The target is gamma-glutamylcyclotransferase from Pseudomonadota.

Target sequence: MNDRLFVYGTLLPGSPHPLARRLAAESDDLGPAQVPGLLYDLGGYPGLRHQPGTPARVQGRLLRLHDPGRSLPWLDAYEGCSPRDPRPHEYRRVELPVQTAQGDRVTAWAWLWQGLPRGRLIAGGDWLASVSRGES

Starting antibody Fv, numbered sequentially along each chain: VH: QVQLQQPGAELVKPGASVKLSCKASGYTFTYFNMNWVKQRPGQGLEWIGNIVSYEDETHYNEKFKNKATLTVDTSSSTAYMQLSSLTSDDSAVYYCANYDTYDGYWGQGTLVTVSA VL: DIVMTQAAPSVPVTPGESVSISCRSSKSLVLTKGGTYLYWFLQRPGQSPQLLIYRASNRYSGVPDRFSGSGSGTAFTLRISRVEAEDVGVYYCLQDTRYPDTFGAGTKLELK

This is the structural model for those sequences.
Amino acid sequence: MNDRLFVYGTLLPGSPHPLARRLAAESDDLGPAQVPGLLYDLGGYPGLRHQPGTPARVQGRLLRLHDPGRSLPWLDAYEGCSPRDPRPHEYRRVELPVQTAQGDRVTAWAWLWQGLPRGRLIAGGDWLASVSRGES
Amino acid sequence: QVQLQQPGAELVKPGASVKLSCKASGYTFTYFNMNWVKQRPGQGLEWIGNIVSYEDETHYNEKFKNKATLTVDTSSSTAYMQLSSLTSDDSAVYYCANYDTYDGYWGQGTLVTVSA
Amino acid sequence: DIVMTQAAPSVPVTPGESVSISCRSSKSLVLTKGGTYLYWFLQRPGQSPQLLIYRASNRYSGVPDRFSGSGSGTAFTLRISRVEAEDVGVYYCLQDTRYPDTFGAGTKLELK
Repeated sequence: MNDRLFVYGTLLPGSPHPLARRLAAESDDLGPAQVPGLLYDLGGYPGLRHQPGTPARVQGRLLRLHDPGRSLPWLDAYEGCSPRDPRPHEYRRVELPVQTAQGDRVTAWAWLWQGLPRGRLIAGGDWLASVSRGES
Repeated sequence: QVQLQQPGAELVKPGASVKLSCKASGYTFTYFNMNWVKQRPGQGLEWIGNIVSYEDETHYNEKFKNKATLTVDTSSSTAYMQLSSLTSDDSAVYYCANYDTYDGYWGQGTLVTVSA
Repeated sequence: DIVMTQAAPSVPVTPGESVSISCRSSKSLVLTKGGTYLYWFLQRPGQSPQLLIYRASNRYSGVPDRFSGSGSGTAFTLRISRVEAEDVGVYYCLQDTRYPDTFGAGTKLELK
């Protein structure tokens, strides 16, 4: 089972969300990474739309899960795409290629937004930067 | 400040087509979403469709699928809606609107009058 | 399609009164992480709509604090405390959770 995870939102290291701390305890932070795509501000949380052909990039981090069989089920529940969550699911877990800061291309798990494309993109694809600038 | 500029009025004959414009300013213009909304005199608001340039997608209310065609010129930050085979039922004010998770901007509307 | 219902087509009001305007959806508008894409717009006579409330309960910048939105799921309320003459017009709710986007039929606020 793939142990690589790409995080880009509320589960980023340094996020105040309690589950970000749980994820940090269950993983190693392998550093900055990015994917081609669009990052939507869904109203206090982001949604990633993967677009391999776009020049736009979504900024995040690559993690190595200590035990993907333990971590992925609760991550799916948090994202609302566990087998018990009602359909249609708003997020879908996929494997996708991630570009690391070292120039490597790594296949990692990520959750993609499946809802309507909302009208506000996050400039630069950087969730924490957008939150720290303030939702004025 | 975001502004959506629409021409005030169009007078057209039955059976003709008209192409309505909506020029956006005060916005990052590489990609944008634009909704189009119909309002007949004294009536409510009806969503026609949108163009989501971020995704290169166009979505239509089924009621308007064979009436309206939505396009965008990103270089001029202008959205267009073409209405075809006009009848008196198409006489209305047509708005362009950008509404999202934090904002909602509307043009002033274009009054389309279909008259012989 | 999600049907948006504003049961009252008009509400007569005396300036200084408080009023509430209802909007109900035929399906829940709540997303997995709690997002609710429900808007309130005011259309004053002869004008285009203007945003009052976004995501059910957030007052748009520049909207007076006598306007407030509440509700979740399928039932939503716009409350206007101490109505002023400038508040006359038609109030629409809108959802854009699922295509097609749908508006309520509108509720006209009228002076008695």

All structures and outcomes here come from prediction, with no affinities measured.

## Trial 1

Problem: What does light-chain Tyr37Leu do in CDR-L1?

Solution: It greatly underperforms the starting design in silico and is dropped. Tyrosine touches target Leu42 and hydrogen-bonds to its backbone, a bond leucine's side chain cannot make. The model finds no reliable placement for this variant, so its contacts are unknown.

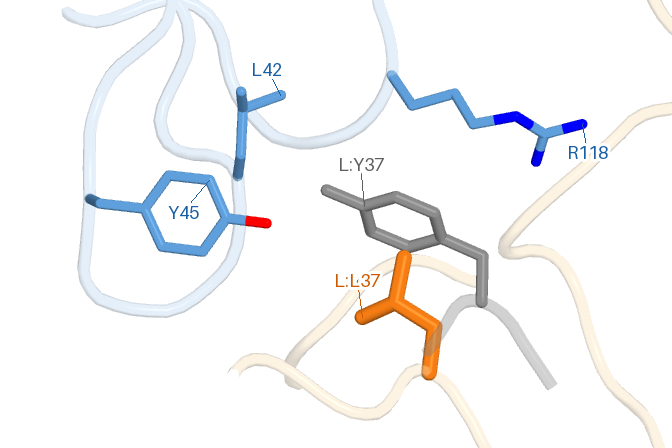
Light-chain Tyr37Leu near target Leu42, with the old side chain gray, the new one orange and target residues blue. Dashes in these pictures mark polar contacts in a single prediction; the text goes by what most predictions agree on, which may be fewer bonds.

## Trial 2

Problem: How does heavy-chain Tyr54Leu fare in CDR-H2?

Solution: Predicted binding is essentially unchanged, and tyrosine stays. Its ring covers target Leu38, Tyr40 and Leu121, whereas leucine reaches only Leu121. Contacts also shift elsewhere, and new ones from CDR-H3 may offset the losses.

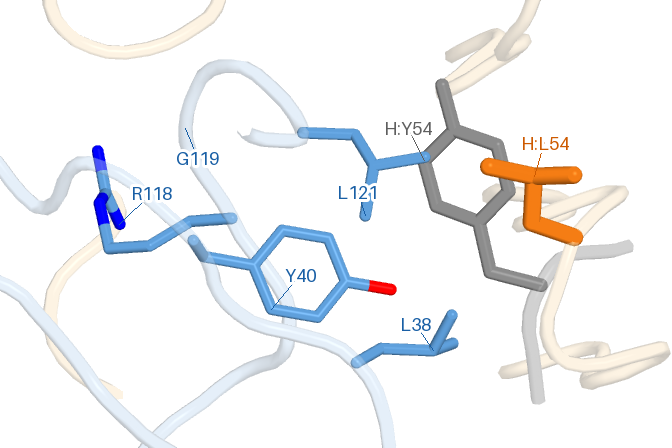
Heavy-chain Tyr54Leu with target Leu38, Tyr40 and Leu121.

## Trial 3

Problem: What follows from heavy-chain Glu55Trp/Tyr102Asn, in CDR-H2 and CDR-H3, with light-chain Arg98Ile in CDR-L3?

Solution: The variant is far less likely to bind, by the model, and is discarded. Glu55 pairs with target Arg49 and hydrogen-bonds to Tyr40 and Gln51, Tyr102 bonds to target Asp41, and Arg98 only grazes target Leu116. No dependable complex emerges, and the blame cannot be divided.

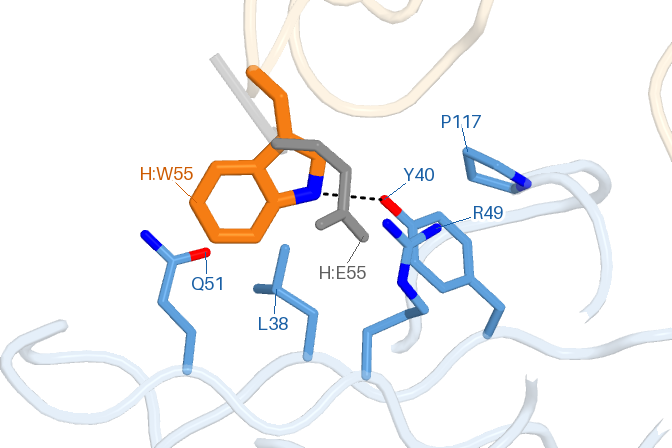
Heavy-chain Glu55Trp with target Tyr40, Arg49 and Gln51.

## Trial 4

Problem: What happens with light-chain Gly35Ser in CDR-L1?

Solution: It outperforms the start in silico and becomes the best design so far. Glycine's backbone bonds to target Tyr45. Serine instead rests against that ring and hydrogen-bonds to the backbone of target Leu42, suggesting that a small polar side chain suits this spot.

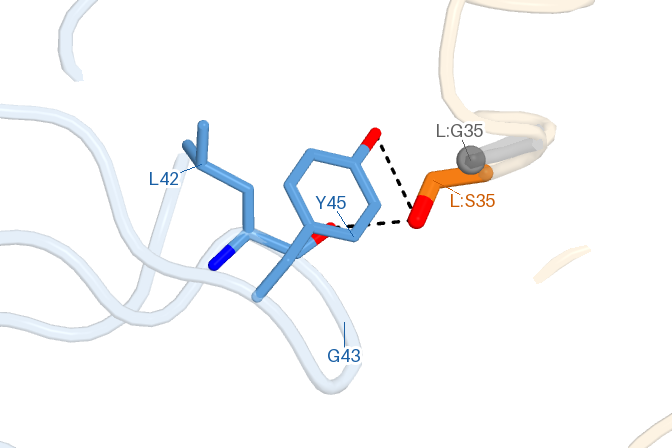
Light-chain Gly35Ser with target Leu42, Gly43 and Tyr45.

## Trial 5

Problem: How does heavy-chain Tyr102Phe, in CDR-H3, compare with the best design so far?

Solution: It underperforms badly in silico, so tyrosine remains. Tyrosine hydrogen-bonds to target Asp41 and the Gly44 backbone and lies against Asp41 and Arg120. Phenylalanine keeps only the packing with Asp41. Since just the hydroxyl is removed, that group probably anchors the ring.

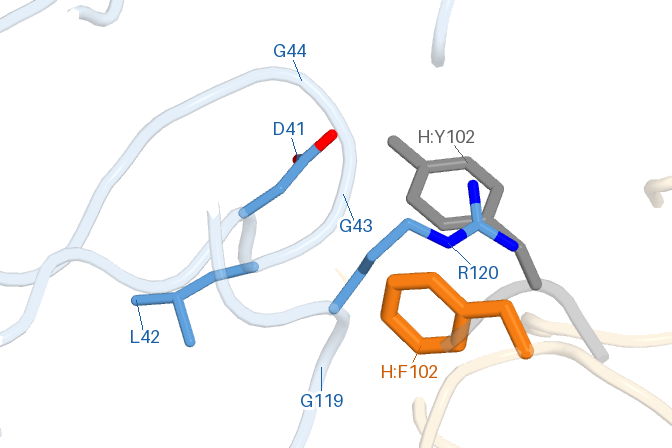
Heavy-chain Tyr102Phe with target Asp41, Gly44 and Arg120.

## Trial 6

Problem: What about heavy-chain Tyr54Phe with light-chain Tyr99Gly in CDR-L3?

Solution: By the model, the pair is less likely to bind and is not kept. Phenylalanine preserves the contacts with target Leu38 and Leu121. Glycine gives up tyrosine's packing against target Leu116 and Arg118, making it the likelier cause, though neither replacement is tested alone.

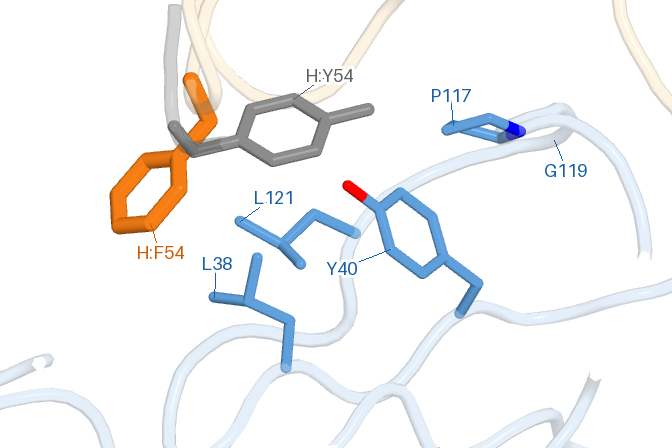
Heavy-chain Tyr54Phe with target Leu38 and Leu121.

## Trial 7

Problem: How does heavy-chain Asp103Pro, in CDR-H3, fare with light-chain Tyr37Asn?

Solution: The combination greatly underperforms in silico and is dropped. Asp103 pairs with target Arg120 and Tyr37 bonds to the target Leu42 backbone, but neither new residue holds a stable contact. Heavy-chain Asp100 also loses its salt bridge to Arg120, perhaps because proline reshapes the loop.

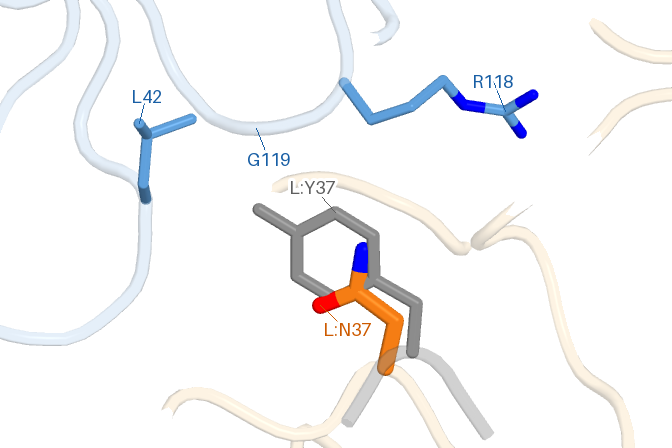
Light-chain Tyr37Asn near target Leu42 and Arg118.

## Trial 8

Problem: What does light-chain Leu31Lys do in CDR-L1?

Solution: It is much less likely to bind, by the model, and leucine stays. Both residues touch target Glu90, and lysine adds a salt bridge. However, heavy-chain Glu57 loses its bridge to target Arg49, and heavy-chain Thr101 its bond to the target Asp41 backbone. The local gain may cost the wider fit.

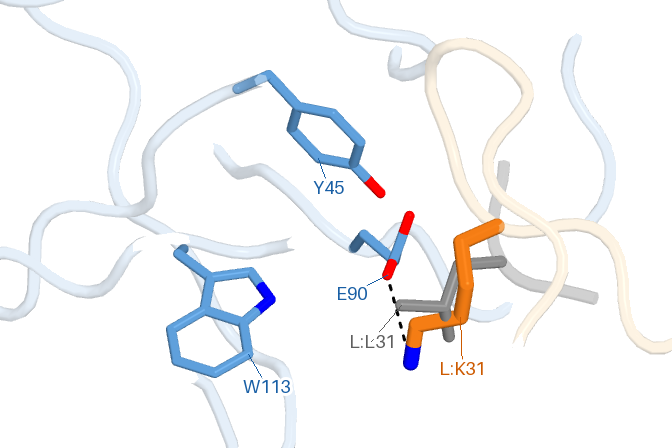
Light-chain Leu31Lys with target Glu90 and Trp113.

## Trial 9

Problem: What comes of heavy-chain Asn50Trp/Glu55Leu in CDR-H2 with light-chain Tyr99Gln?

Solution: This set underperforms in silico and is left behind. Tryptophan adds packing against target Pro117 and Arg118, while glutamine keeps target Leu116 but loses Arg118. Leucine cannot reproduce glutamate's bonds to target Tyr40, Gln51 and Arg49, which plausibly outweighs the added packing.

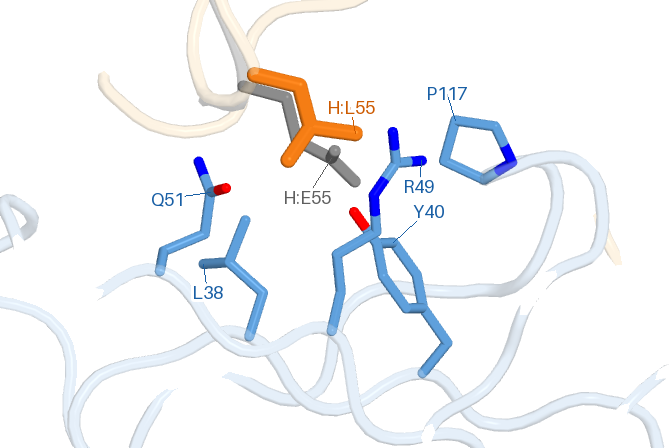
Heavy-chain Glu55Leu with target Tyr40, Arg49 and Gln51.

## Trial 10

Problem: How does light-chain Asp96Gly/Thr97Leu fare in CDR-L3?

Solution: The model rates it more likely to bind, and both replacements carry forward. Aspartate's salt bridge with target Arg118 gives way to a hydrogen bond from glycine's backbone, while position 97 still just brushes target Leu116. Heavy-chain Tyr99 and Thr101 now engage Arg118, and light-chain Tyr37 loses its bond to target Leu42. Glycine may let the arginine settle differently, though its effect is not isolated.

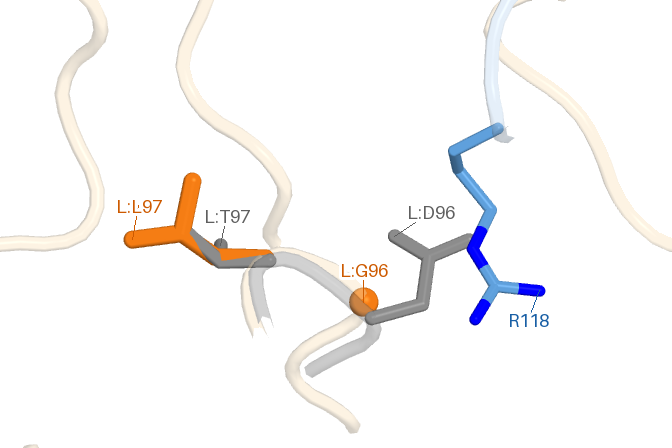
Light-chain Asp96Gly/Thr97Leu with target Arg118.

## Trial 11

Problem: What happens with heavy-chain Tyr31Glu/Gly104Ala, in CDR-H1 and CDR-H3, plus light-chain Tyr37Met?

Solution: Together they outperform the best design so far in silico and are all kept. Glutamate retains target Leu121 but loses tyrosine's contacts with Ala123, and position 104 has no lasting target contact either way. Methionine lies against target Arg118, as Tyr37 does by this stage. These contacts do not explain the gain.

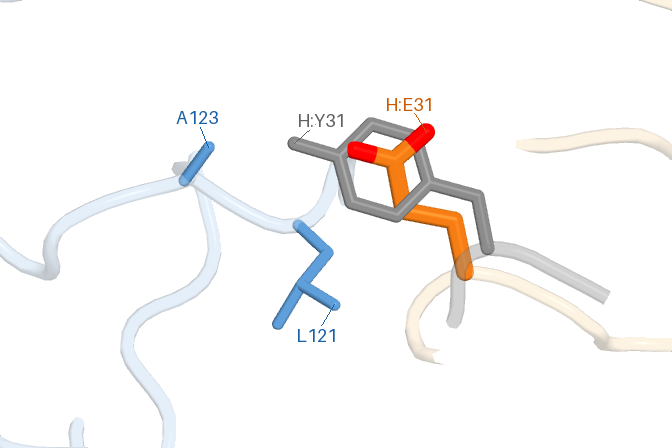
Heavy-chain Tyr31Glu with target Leu121 and Ala123.

## Trial 12

Problem: What about heavy-chain Tyr54Leu/Glu57Asp in CDR-H2 with light-chain Tyr99Ser?

Solution: Binding is much less likely, by the model, so none is adopted. Leucine keeps target Leu38 but loses Tyr40 and Leu121, the shorter aspartate loses the salt bridge to target Arg49, and serine still touches target Leu116. Tyr54Leu alone is neutral in an earlier design, which points tentatively to the other replacements or the combination.

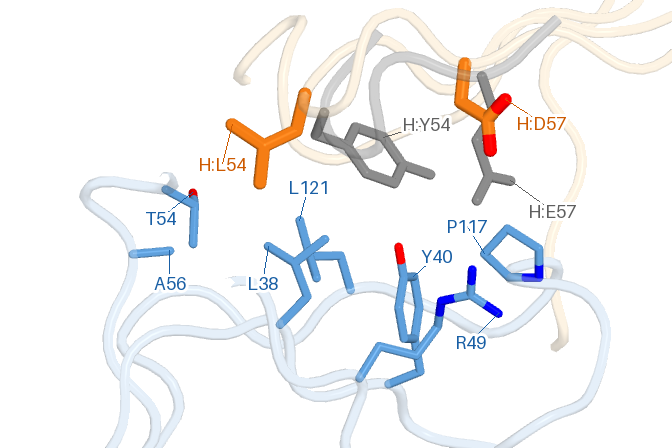
Heavy-chain Tyr54Leu/Glu57Asp with target Leu38, Tyr40, Arg49 and Leu121.

## Trial 13

Problem: What does light-chain Gly34Leu do in CDR-L1?

Solution: It underperforms by a wide margin in silico, and glycine stays. Glycine only skims target Tyr45, whereas leucine meets target Leu42 and Trp113. The bulk seems to displace its light-chain neighbors: Leu31 leaves Trp113, Lys33 loses its bridge to target Glu79, and Ser35 its bond to Leu42.

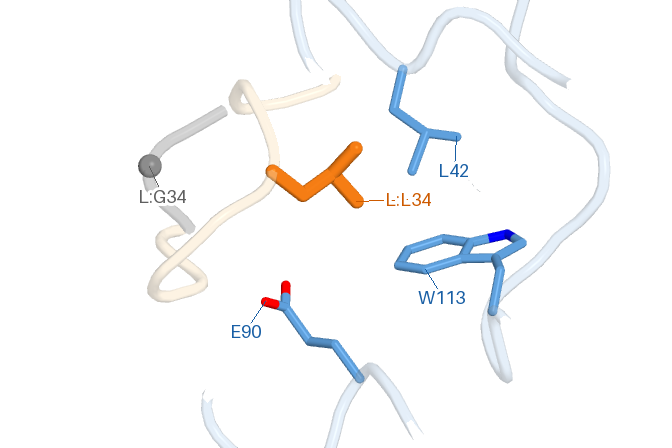
Light-chain Gly34Leu with target Leu42, Glu90 and Trp113, the old binder laid onto the new pose.

## Trial 14

Problem: How does heavy-chain Glu31Gln/Tyr99Ile/Tyr102Asn fare across CDR-H1 and CDR-H3?

Solution: The model finds it less likely to bind, and it is set aside. Glutamine keeps target Leu121, but isoleucine hardly reaches target Arg118, and asparagine loses the bonds to target Asp41 and Gly44. Removing the two tyrosines is the probable cost.

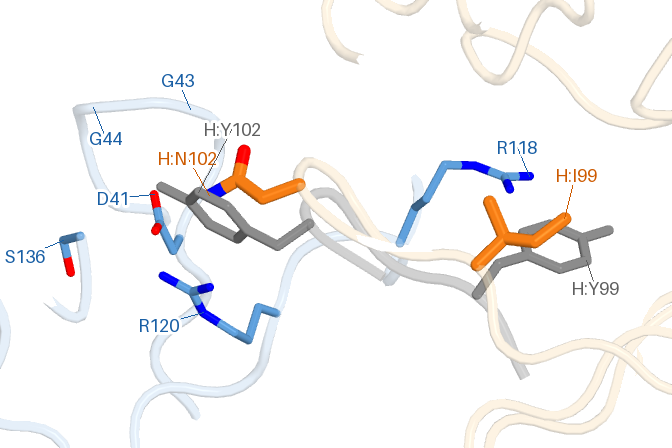
Heavy-chain Tyr99Ile/Tyr102Asn with target Asp41, Gly44, Arg118 and Arg120.

## Trial 15

Problem: What follows from light-chain Ser35Trp?

Solution: In silico it greatly underperforms, so serine remains. Serine now bonds to the backbones of target Leu42 and Gly43. Tryptophan keeps the Gly43 bond and the packing with Tyr45 but loses the Leu42 bond. Heavy-chain contacts slip too, suggesting that the large ring shifts the antibody.

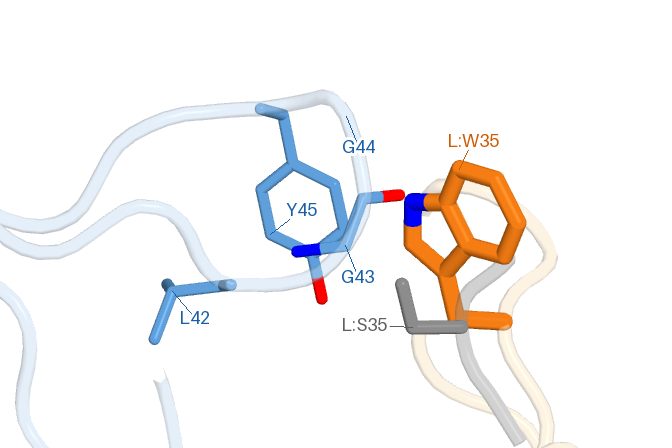
Light-chain Ser35Trp with target Leu42, Gly43 and Tyr45.

## Trial 16

Problem: What does heavy-chain Tyr99Gln do on its own in CDR-H3?

Solution: It makes binding far less likely, by the model, and is dropped. Tyrosine lies against target Arg118, possibly through a cation–π interaction, while glutamine makes no stable contact. Heavy-chain Asn33 also loses its bond to the target Pro117 backbone.

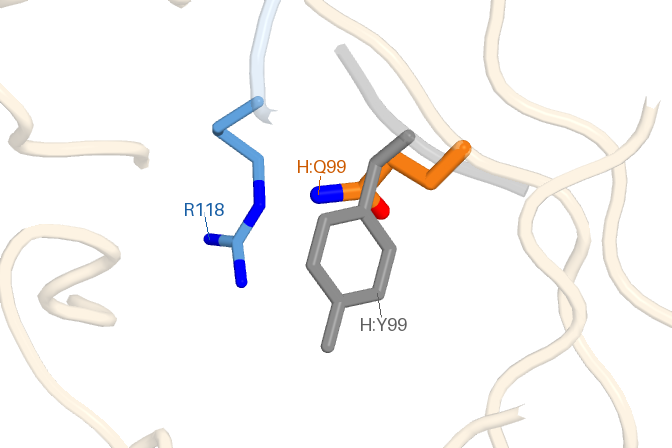
Heavy-chain Tyr99Gln with target Arg118.

## Trial 17

Problem: How does heavy-chain Tyr54Glu fare with light-chain Tyr99Phe?

Solution: The pair underperforms in silico and is not kept. Phenylalanine preserves the contact with target Leu116. Glutamate keeps target Leu38 but loses Tyr40 and Leu121. A charge may suit this hydrophobic patch poorly, though the two effects are not separated.

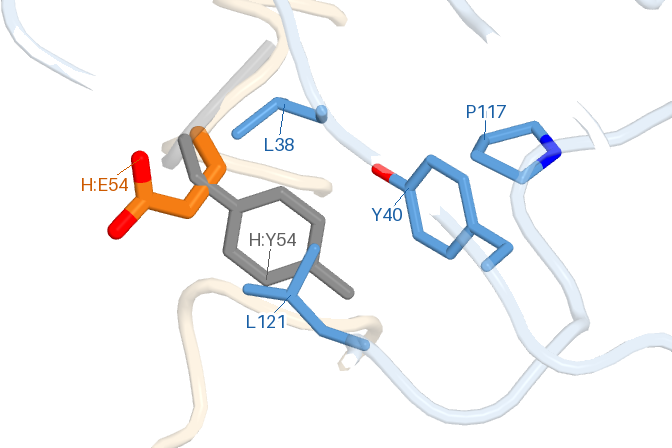
Heavy-chain Tyr54Glu with target Leu38, Tyr40 and Leu121.

## What the predictions favor

The best design overall comes from trial 11 and is far more likely to bind than the start, by the model. It carries heavy-chain Tyr31Glu/Gly104Ala and light-chain Gly35Ser/Tyr37Met/Asp96Gly/Thr97Leu.

Final sequence: VH: QVQLQQPGAELVKPGASVKLSCKASGYTFTEFNMNWVKQRPGQGLEWIGNIVSYEDETHYNEKFKNKATLTVDTSSSTAYMQLSSLTSDDSAVYYCANYDTYDAYWGQGTLVTVSA VL: DIVMTQAAPSVPVTPGESVSISCRSSKSLVLTKGSTMLYWFLQRPGQSPQLLIYRASNRYSGVPDRFSGSGSGTAFTLRISRVEAEDVGVYYCLQGLRYPDTFGAGTKLELK

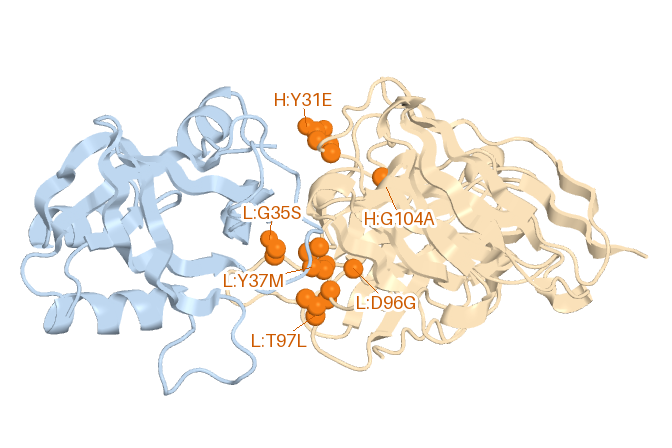
The final complex, with the target pale blue, the binder pale orange and side chains that differ from the start as orange spheres.

On the heavy chain, the predictions favor tyrosine at 99 against target Arg118, and at 102 with its hydroxyl available to target Asp41 and Gly44. Acids meet the target's arginines: Glu55 and Glu57 at Arg49, and Asp100 and Asp103 at Arg120. Position 54 appears to suit a ring or hydrophobic side chain beside target Leu38, Tyr40 and Leu121.

On the light chain, they favor glycine at 34 and serine at 35 near target Leu42, Gly43 and Tyr45, with Leu31 beside target Glu90 and Trp113 and Lys33 paired with target Glu79. Gly96 and Met37 meet target Arg118, though each arrives with other replacements.

The predictions argue against bulk at light-chain 34 or 35, removing either CDR-H3 tyrosine, and adding a contact, even a salt bridge, that unsettles the rest of the interface.